Computed effects of mutations in a nanobody against a rhodanese-like domain

The target is a rhodanese-like domain-containing protein from Devosia sp.; the sequence shown may be one domain of it.

Target sequence: MTDLMLPLGEFVAHPDRYVLIDVRDESEFSEQHIAGAIHRPLSMLAAETLRIPDDKLPVAVCGKGGGRSAEAAARLRIAGLHGALWLERGTAGWYQARQGI

Starting nanobody (VHH), numbered sequentially from its first residue: QVQLVESGGGLVQAGGSLRLSCAASGSTSSIGLIGWYRQAPGKERELVAAILTSLGSTYYADSVKGRFTISRDNAKNTVYLQMNSLKPEDTAVYYCAAAGRYSDDTYWGQGTQVTVSS

Predicted starting complex, target first:
């Protein structure tokens, strides 16, 4: 996890290790999101409003990975959530992997 | 579109210092996070330091805390990485990278080589 990225394969294999935080806008989240993700648009993201269990890591999610989610992960680490990551390929990547079933 | 151009890399003895520069151009108001990654041969790329453009808050990897300082000159749209007390393990290609605040875009520079000899 050298660039704060969580590989999609790791999340798929061990989802219980992570708490997803979808940082996209309300309309994007309402249209499609990964089930169980907490919605916190980037403009409203604050580490103190998150309740992350001690045995889990927060993972920021956007549409394609990088961008907003990379900024979100950095913000969370600066705010003291030192294990914060962002999800490789984002929401689109998650659904593309599921379609391979 | 955002273009990033790094400069300031080179060869330096252990214990020495270098200052890297990253000049940003284009739609620079769309950048939310800008910083430096590095990649040594055979290793994964790692985030070294970053600065949030909105608040100016900074992030540092544990391996560089106390030795490296990131700063920004808003008037020049330029971000700097001051690297002090350099060690051979700091040898890598250093990349400037920027994350869009309104999109999922990430922009990368071409990289600048830093080599620290013992």

All structures and effects below are computed, not measured: each effect comes from having a structure prediction model score the interface of a variant and of the design it is compared with, and whether any of these designs really binds is unknown.

1. The first reference is the starting design, and the first variant carries R101L. R101 sits in CDR3 of the binder, where it makes only slight contact with the target's L42, R68 and E71. The mutation is strongly disfavored by the calculation, and the starting design remains the reference. The model no longer settles on a placement for the binder, so there are no new contacts to read. A likely reason is the loss of a positive charge close to the acidic E71, with a greasy side chain left in its place.

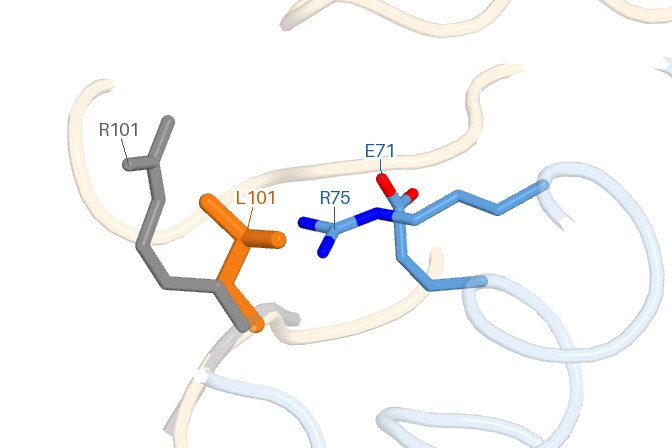
Close-up of R101L, with the old side chain in gray, the new one in orange and the target's E71 and R75 in blue. Each close-up shows one of several predicted models, with close polar atoms joined by dashes; the text goes by what most predictions agree on, which may be fewer bonds.

2. The next variant carries G100D, one position earlier in CDR3. G100 has no side chain and only brushes the target's G67, R68 and E71. By the model, the variant is far more likely to bind, and it becomes the reference. The backbone of D100 now hydrogen-bonds with the backbone of the target's R68, while the neighboring R101 packs against E71 and forms a salt bridge with it. Replacing glycine, the most flexible residue, may steady the loop in a useful shape; the contacts do not show what the acidic group itself adds.

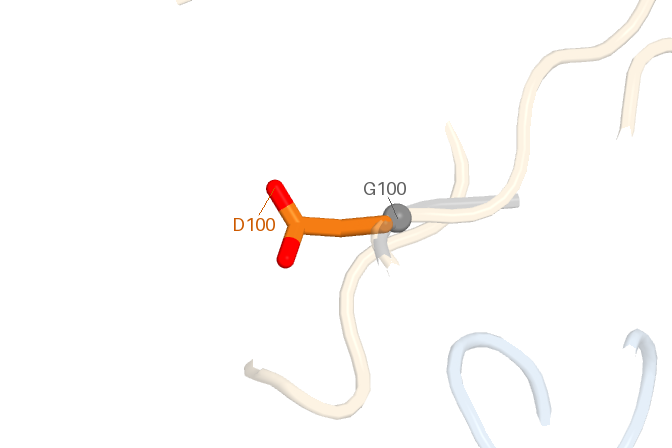
Close-up of G100D; no target residue is close enough to be drawn.

3. Two mutations come together here, L33F in CDR1 and D105Q in CDR3. L33 packs against the target's E71 and A74, and D105 forms a salt bridge with K64. The calculation strongly disfavors the pair, so the reference stands. No dependable placement is predicted, and the two effects cannot be separated. Phenylalanine is bulkier than leucine, and glutamine lacks the charge that D105 offers to K64; either change, or both, could contribute.

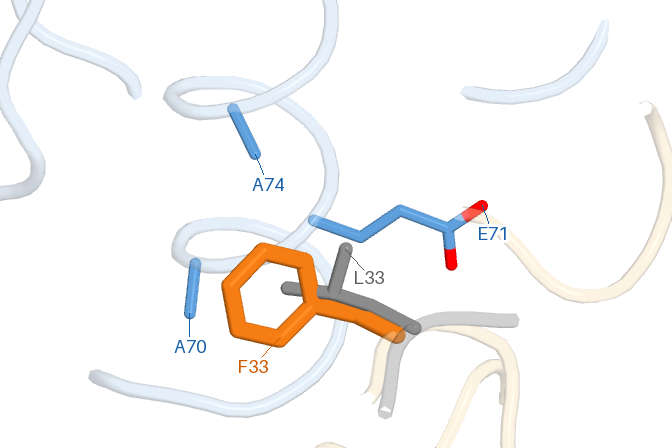
Close-up of L33F, with the target's A70, E71 and A74.

4. R101K keeps the positive charge at position 101. In the current reference, R101 packs against the target's E71 and forms a salt bridge with it. The variant is less likely to bind, by the model, and is not carried forward. K101 keeps only slight contact with L42, R68 and E71, and the salt bridge is gone, although the backbone of D104 gains a hydrogen bond with that of the target's G67. Charge alone seems not to be enough here; lysine's slimmer end group may hold E71 less well than arginine's broad one.

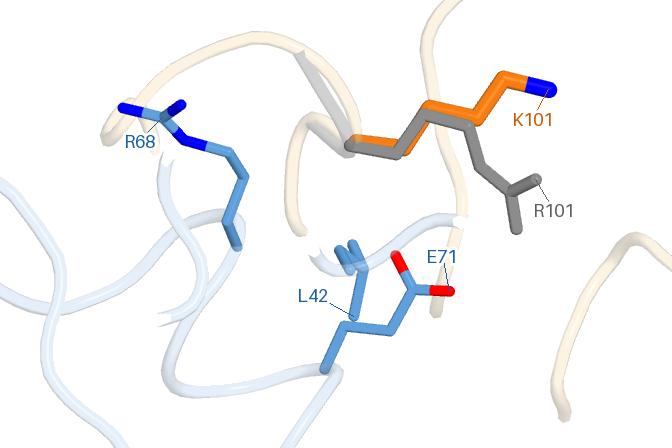
Close-up of R101K, with the target's L42, R68 and E71.

5. D104Q alters a CDR3 residue with many partners. D104 packs against the target's C62, G63 and K64, its side chain hydrogen-bonds to the backbone of G63 and K64, and it forms a salt bridge with R68. This mutation is strongly disfavored, leaving the reference as it was. The predicted complex loses its defined arrangement. Glutamine is polar but uncharged, so it cannot replace the salt bridge to R68, which is the likeliest cause.

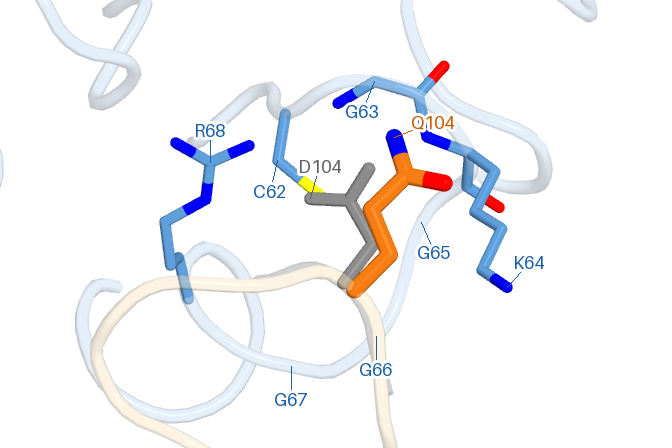
Close-up of D104Q, the variant laid onto the reference's pose, with the target's C62, G63, K64, G65, G66, G67 and R68.

6. This variant combines L55D in CDR2 with T106M in CDR3. L55 has no steady contact with the target, whereas the side chain of T106 hydrogen-bonds to the backbone of G67. Together the mutations are favored by the calculation, and the pair enters the reference. D55 still has no steady target contact. M106 gives up the hydrogen bond and packs against G66 and G67, while the binder's L52 no longer packs against E71. Methionine's longer, greasy side chain may cover this glycine-rich loop better, but no variant separates the two mutations, so the gain belongs to the pair.

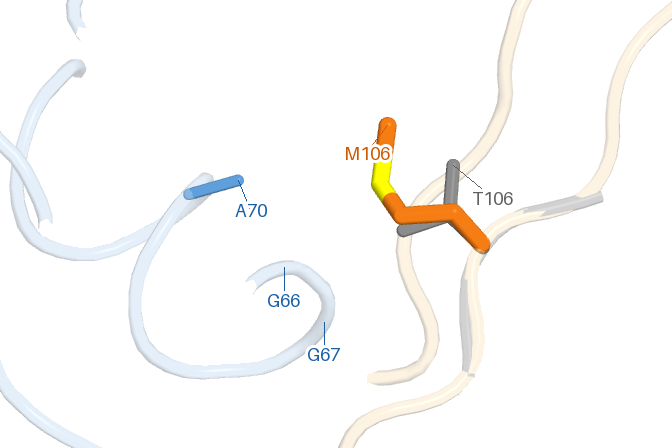
Close-up of T106M, with the target's G66, G67 and A70.

7. D105E lengthens an acidic side chain in CDR3 without changing its charge. In the present reference, D105 just grazes the target's G67. The calculation finds the variant essentially neutral, and the reference is kept. E105 lightly touches K64 as well as G67. With the negative charge preserved and little contact on either side of the change, a near-equal result is unsurprising.

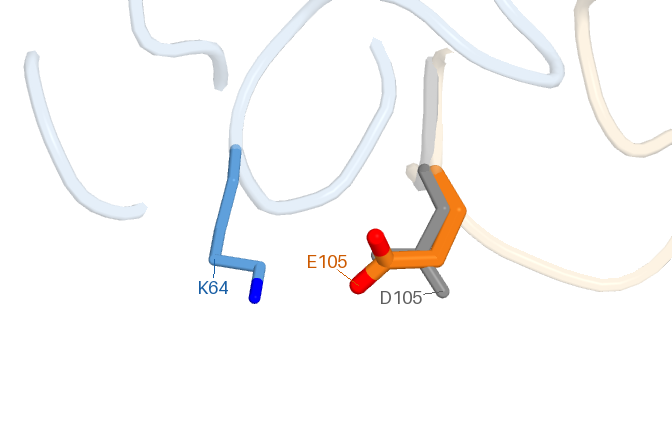
Close-up of D105E, with the target's K64.

8. G32S places a small polar side chain in CDR1, where G32 comes only marginally close to the target's E71. The variant is much less likely to bind, by the model, and the reference does not change. S32 does gain a hydrogen bond to E71 and packs against it. Elsewhere, however, D100 loses its backbone-to-backbone hydrogen bond with R68, and S103 loses one of its backbone bonds to the same residue. Even a small side chain may crowd this spot and shift CDR3, at a cost greater than the new contact repays.

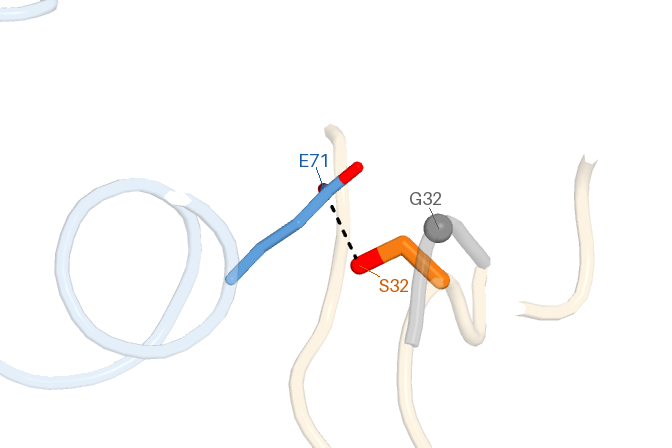
Close-up of G32S, with the target's E71.

9. D55F in CDR2 and A99N in CDR3 are tested together. D55 has no steady contact with the target, and A99 packs against G67. The pair is disfavored by the calculation and is dropped. F55 still finds no steady partner. N99 keeps its packing on G67 and adds side-chain hydrogen bonds to the backbone of G67 and to E71, yet D100 and S103 both lose their backbone hydrogen bonds with R68. New polar contacts at position 99 may come at the expense of the loop's backbone pairing, though the share of each mutation is unknown.

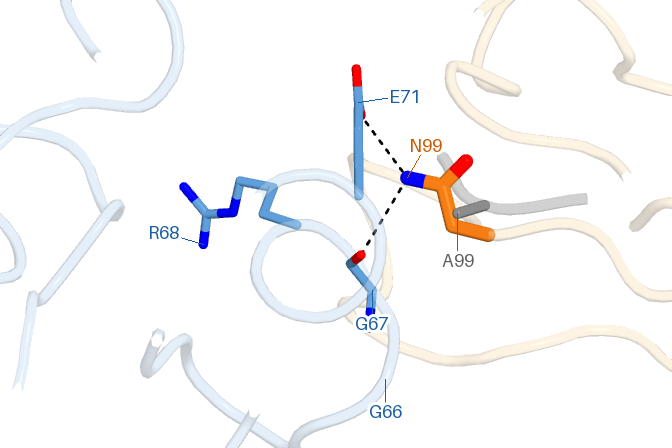
Close-up of A99N, with the target's G66, G67, R68 and E71.

10. D104A cuts the side chain at position 104 back to a methyl group. In the reference, D104 still packs against the target's C62, G63 and K64, hydrogen-bonds through its side chain to the backbone of G63 and K64, and holds R68 in a salt bridge; its own backbone also pairs with that of G67. Removing the acid is strongly disfavored, and the reference persists. No reliable pose remains. Alanine has neither charge nor hydrogen-bonding groups in its side chain, so it can make none of the polar side-chain contacts.

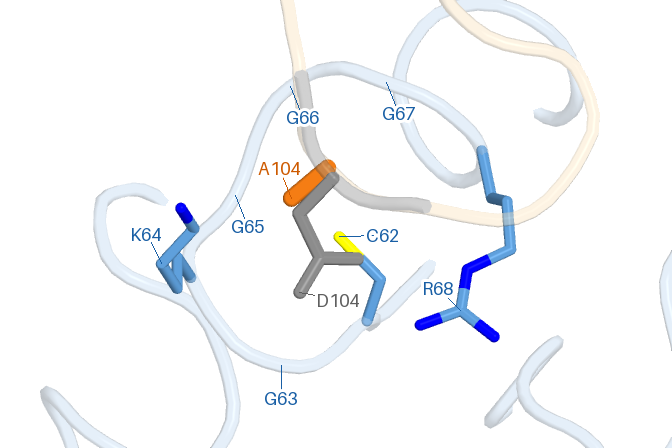
Close-up of D104A, the variant laid onto the reference's pose, with the target's C62, G63, K64, G65, G66, G67 and R68.

11. D104Y puts a large aromatic residue at the same position, in place of the same set of packing, hydrogen-bond and salt-bridge contacts. By the model, this variant too is far less likely to bind, and the reference stays. Again the binder has no settled position on the target. Tyrosine can form hydrogen bonds but normally carries no charge, and it is much larger than aspartate; both differences probably count against it beside R68.

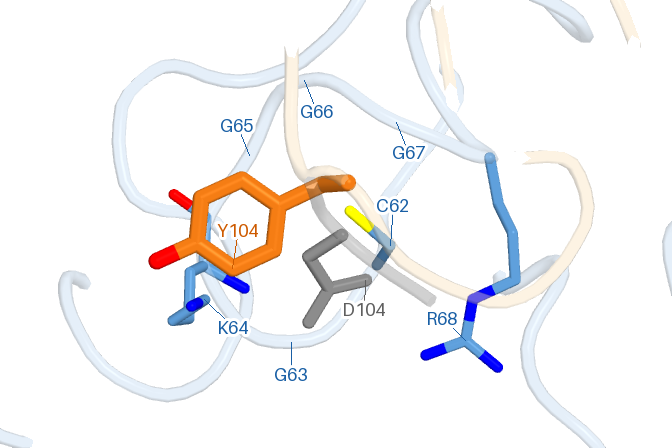
Close-up of D104Y, the variant laid onto the reference's pose, with the target's C62, G63, K64, G65, G66, G67 and R68.

12. R101H returns to position 101 in CDR3. In the reference as it now stands, R101 has only light contact with the target's L42, R68 and E71. The mutation is favored by the calculation, and H101 joins the reference. H101 packs against L42 and E71 and hydrogen-bonds to E71. In CDR2, S54 gains a hydrogen bond to R75, while S103 loses one of its backbone bonds to R68. Histidine's compact ring is both aromatic and polar, which may let it suit greasy L42 and acidic E71 at once.

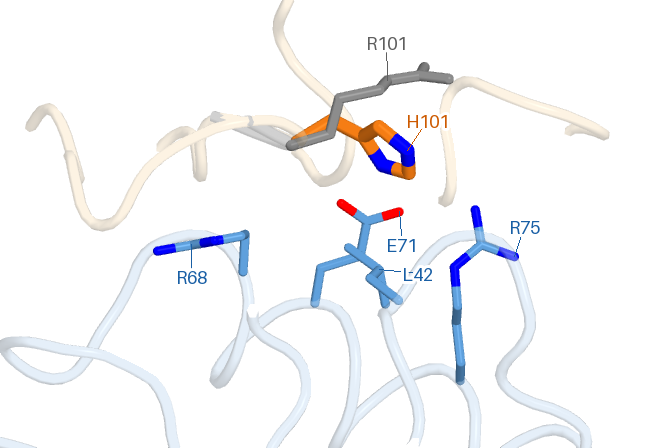
Close-up of R101H, with the target's L42, R68, E71 and R75.

13. S103D adds a negative charge to CDR3. The backbone of S103 pairs with that of the target's R68 through a hydrogen bond. The variant is strongly disfavored, so serine is retained in the reference. D103 only skims K64, and its backbone bond with R68 is lost, as are that of D100 and the hydrogen bond from S54 to R75. D104 also stops packing against G63. The larger, charged side chain may disturb a stretch of loop that works mainly through its backbone.

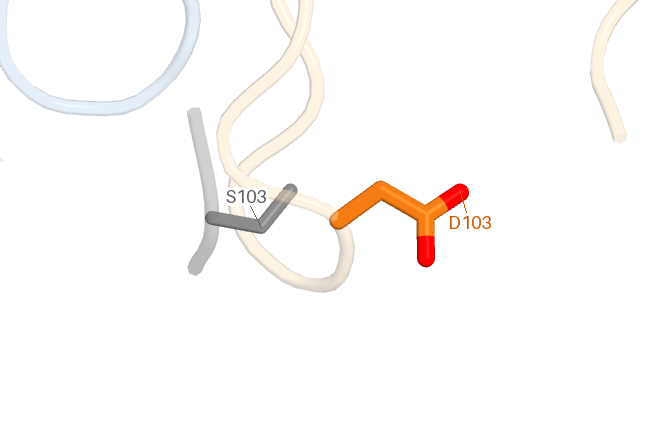
Close-up of S103D, the old binder laid onto the new pose; no target residue is close enough to be drawn.

14. L33Q exchanges a greasy CDR1 side chain for a polar one of similar size. L33 packs against the target's E71 and A74. The two designs are about equally likely to bind, by the model, and the reference keeps its leucine. Q33 still packs against E71 but not A74. H101 shifts its packing from E71 to R68, and the hydrogen bonds of S54 to R75 and of D100 with R68 disappear, while the side chain of D104 gains one to the backbone of R68. Similar size may explain why the swap is tolerated, with losses and gains roughly offsetting.

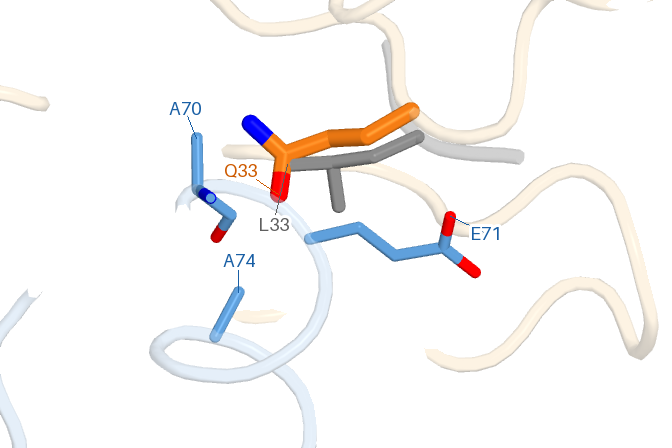
Close-up of L33Q, with the target's A70, E71 and A74.

15. G32N brings a polar side chain to CDR1, where G32 only just reaches the target's E71. The calculation strongly disfavors it, and the reference is unaltered. N32 packs against E71 and hydrogen-bonds to it, and Y59 gains a hydrogen bond to R77. Yet Y37 no longer packs against D3, R45 loses its backbone bond to T2, and S54 loses R75. As with serine, a side chain here seems to gain E71 while upsetting contacts elsewhere.

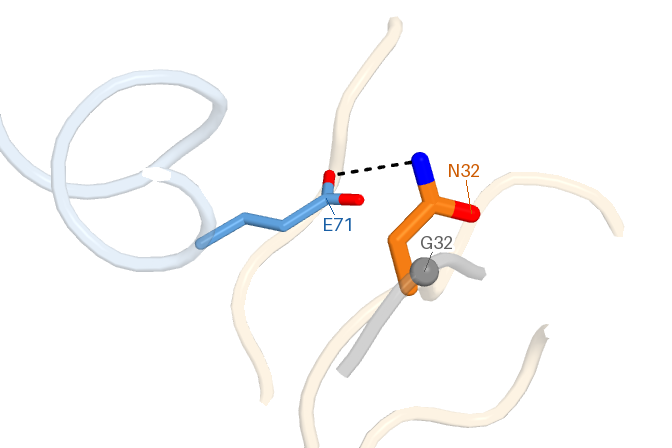
Close-up of G32N, with the target's E71.

16. H101Q keeps a polar group in CDR3 but removes the ring. H101 packs against the target's L42 and E71 and hydrogen-bonds to E71. The variant is disfavored by the calculation, and H101 stays. Q101 has only faint contact with L42, R68 and E71, and S54 loses its hydrogen bond to R75, although S103 regains a backbone bond to R68. Polarity without histidine's aromatic ring appears insufficient at this position.

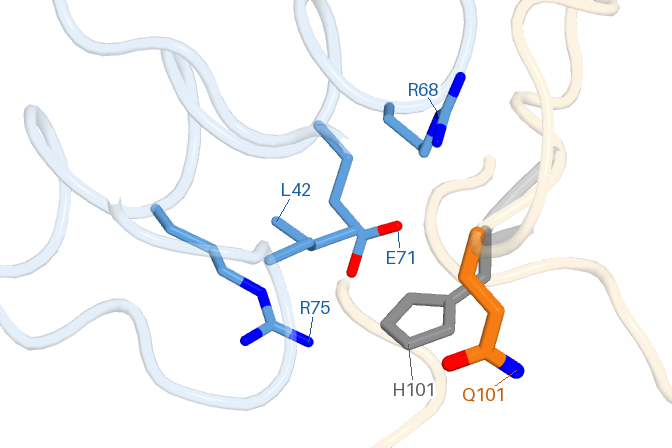
Close-up of H101Q, with the target's L42, R68, E71 and R75.

17. L33Y tries an aromatic residue in CDR1, where L33 packs against the target's E71 and A74. By the model, the variant is less likely to bind, and leucine is kept in the reference. Y33 packs against the same two residues, so the direct contacts do not explain the result. The losses lie elsewhere: S54 no longer bonds to R75, nor D100 to the backbone of R68. Tyrosine's greater bulk may push the neighboring loops out of place.

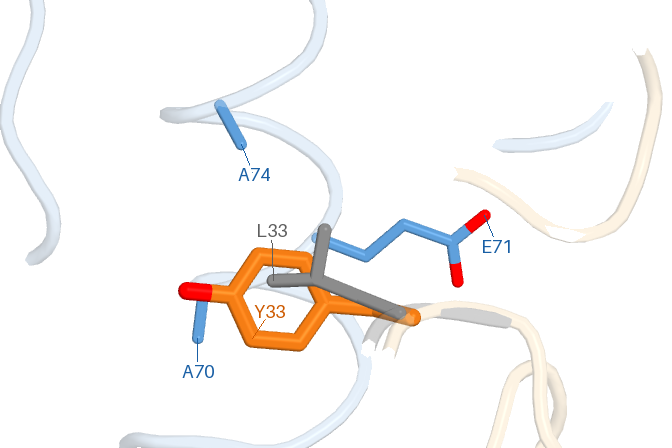
Close-up of L33Y, with the target's A70, E71 and A74.

18. G32H in CDR1 and D105N in CDR3 are made together. G32 lies at the edge of contact with the target's E71, and D105 lightly touches K64 and G67. The pair is strongly disfavored, and the reference is unchanged. H32 packs against E71 and hydrogen-bonds to it, while N105 makes slight contact with K64, G66 and G67. Y37 loses D3, S54 loses R75, and D100 loses its backbone bond with R68. Bulk at position 32 may again be the problem, but the loss of charge at position 105 cannot be excluded.

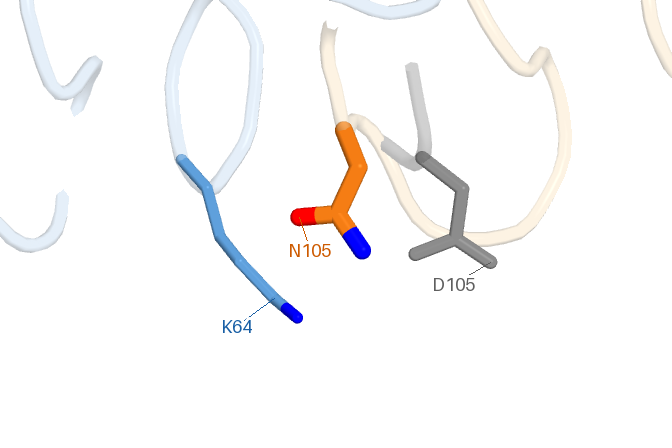
Close-up of D105N, with the target's K64.

The overall best design is therefore the reference reached with R101H. It carries G100D, L55D, T106M and R101H, and is strongly favored by the calculation over the starting design.

Final nanobody: QVQLVESGGGLVQAGGSLRLSCAASGSTSSIGLIGWYRQAPGKERELVAAILTSDGSTYYADSVKGRFTISRDNAKNTVYLQMNSLKPEDTAVYYCAAADHYSDDMYWGQGTQVTVSS

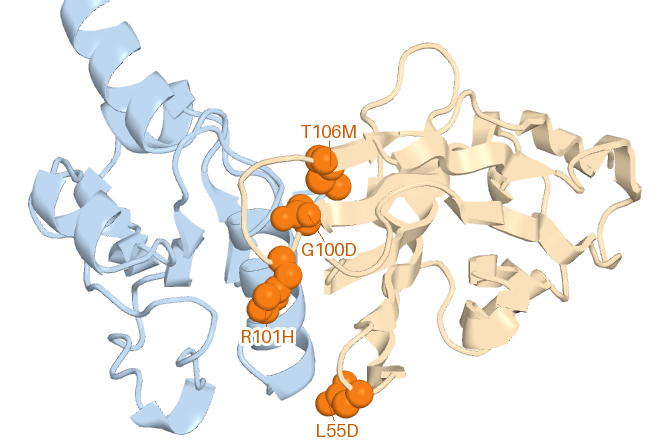
The whole final complex, with the target in pale blue, the binder in pale orange, and the side chains that differ from the start as orange spheres.

What the predictions favor for this target is a CDR3 that meets the loop from C62 to G67 and the start of the following helix with precise polar contacts. Position 104 needs aspartate: glutamine, alanine and tyrosine are all strongly disfavored, so an acid facing R68, G63 and K64 looks essential, though glutamate is untested. Position 101, facing L42 and E71, does best with histidine; arginine is workable, while lysine, glutamine and especially leucine fall behind. At position 100, aspartate is far better than glycine, the only comparison made. Serine suits position 103, where aspartate is strongly disfavored. Position 105 accepts either acid; its uncharged replacements were tried only alongside other mutations, so their own effect is unknown. Methionine at 106 and aspartate at 55 are favored as a pair.

In CDR1, position 32 is best left as glycine. Every side chain tried there gains a hydrogen bond to E71 and still fares much worse, although histidine came with a second mutation. Position 33 takes leucine or glutamine about equally, and the aromatic residues tried are disfavored, phenylalanine only in combination. The wider lesson is that one more contact with E71 does not make up for disturbing the rest of the interface.

The framework residues Y37, E44, R45, E46 and L47, which meet the target's T2, D3 and L4, and the CDR2 residues L52, S54, S57 and Y59, which meet R75, R77 and I78, were never mutated. Their contacts suggest keeping them, but their individual importance is untested.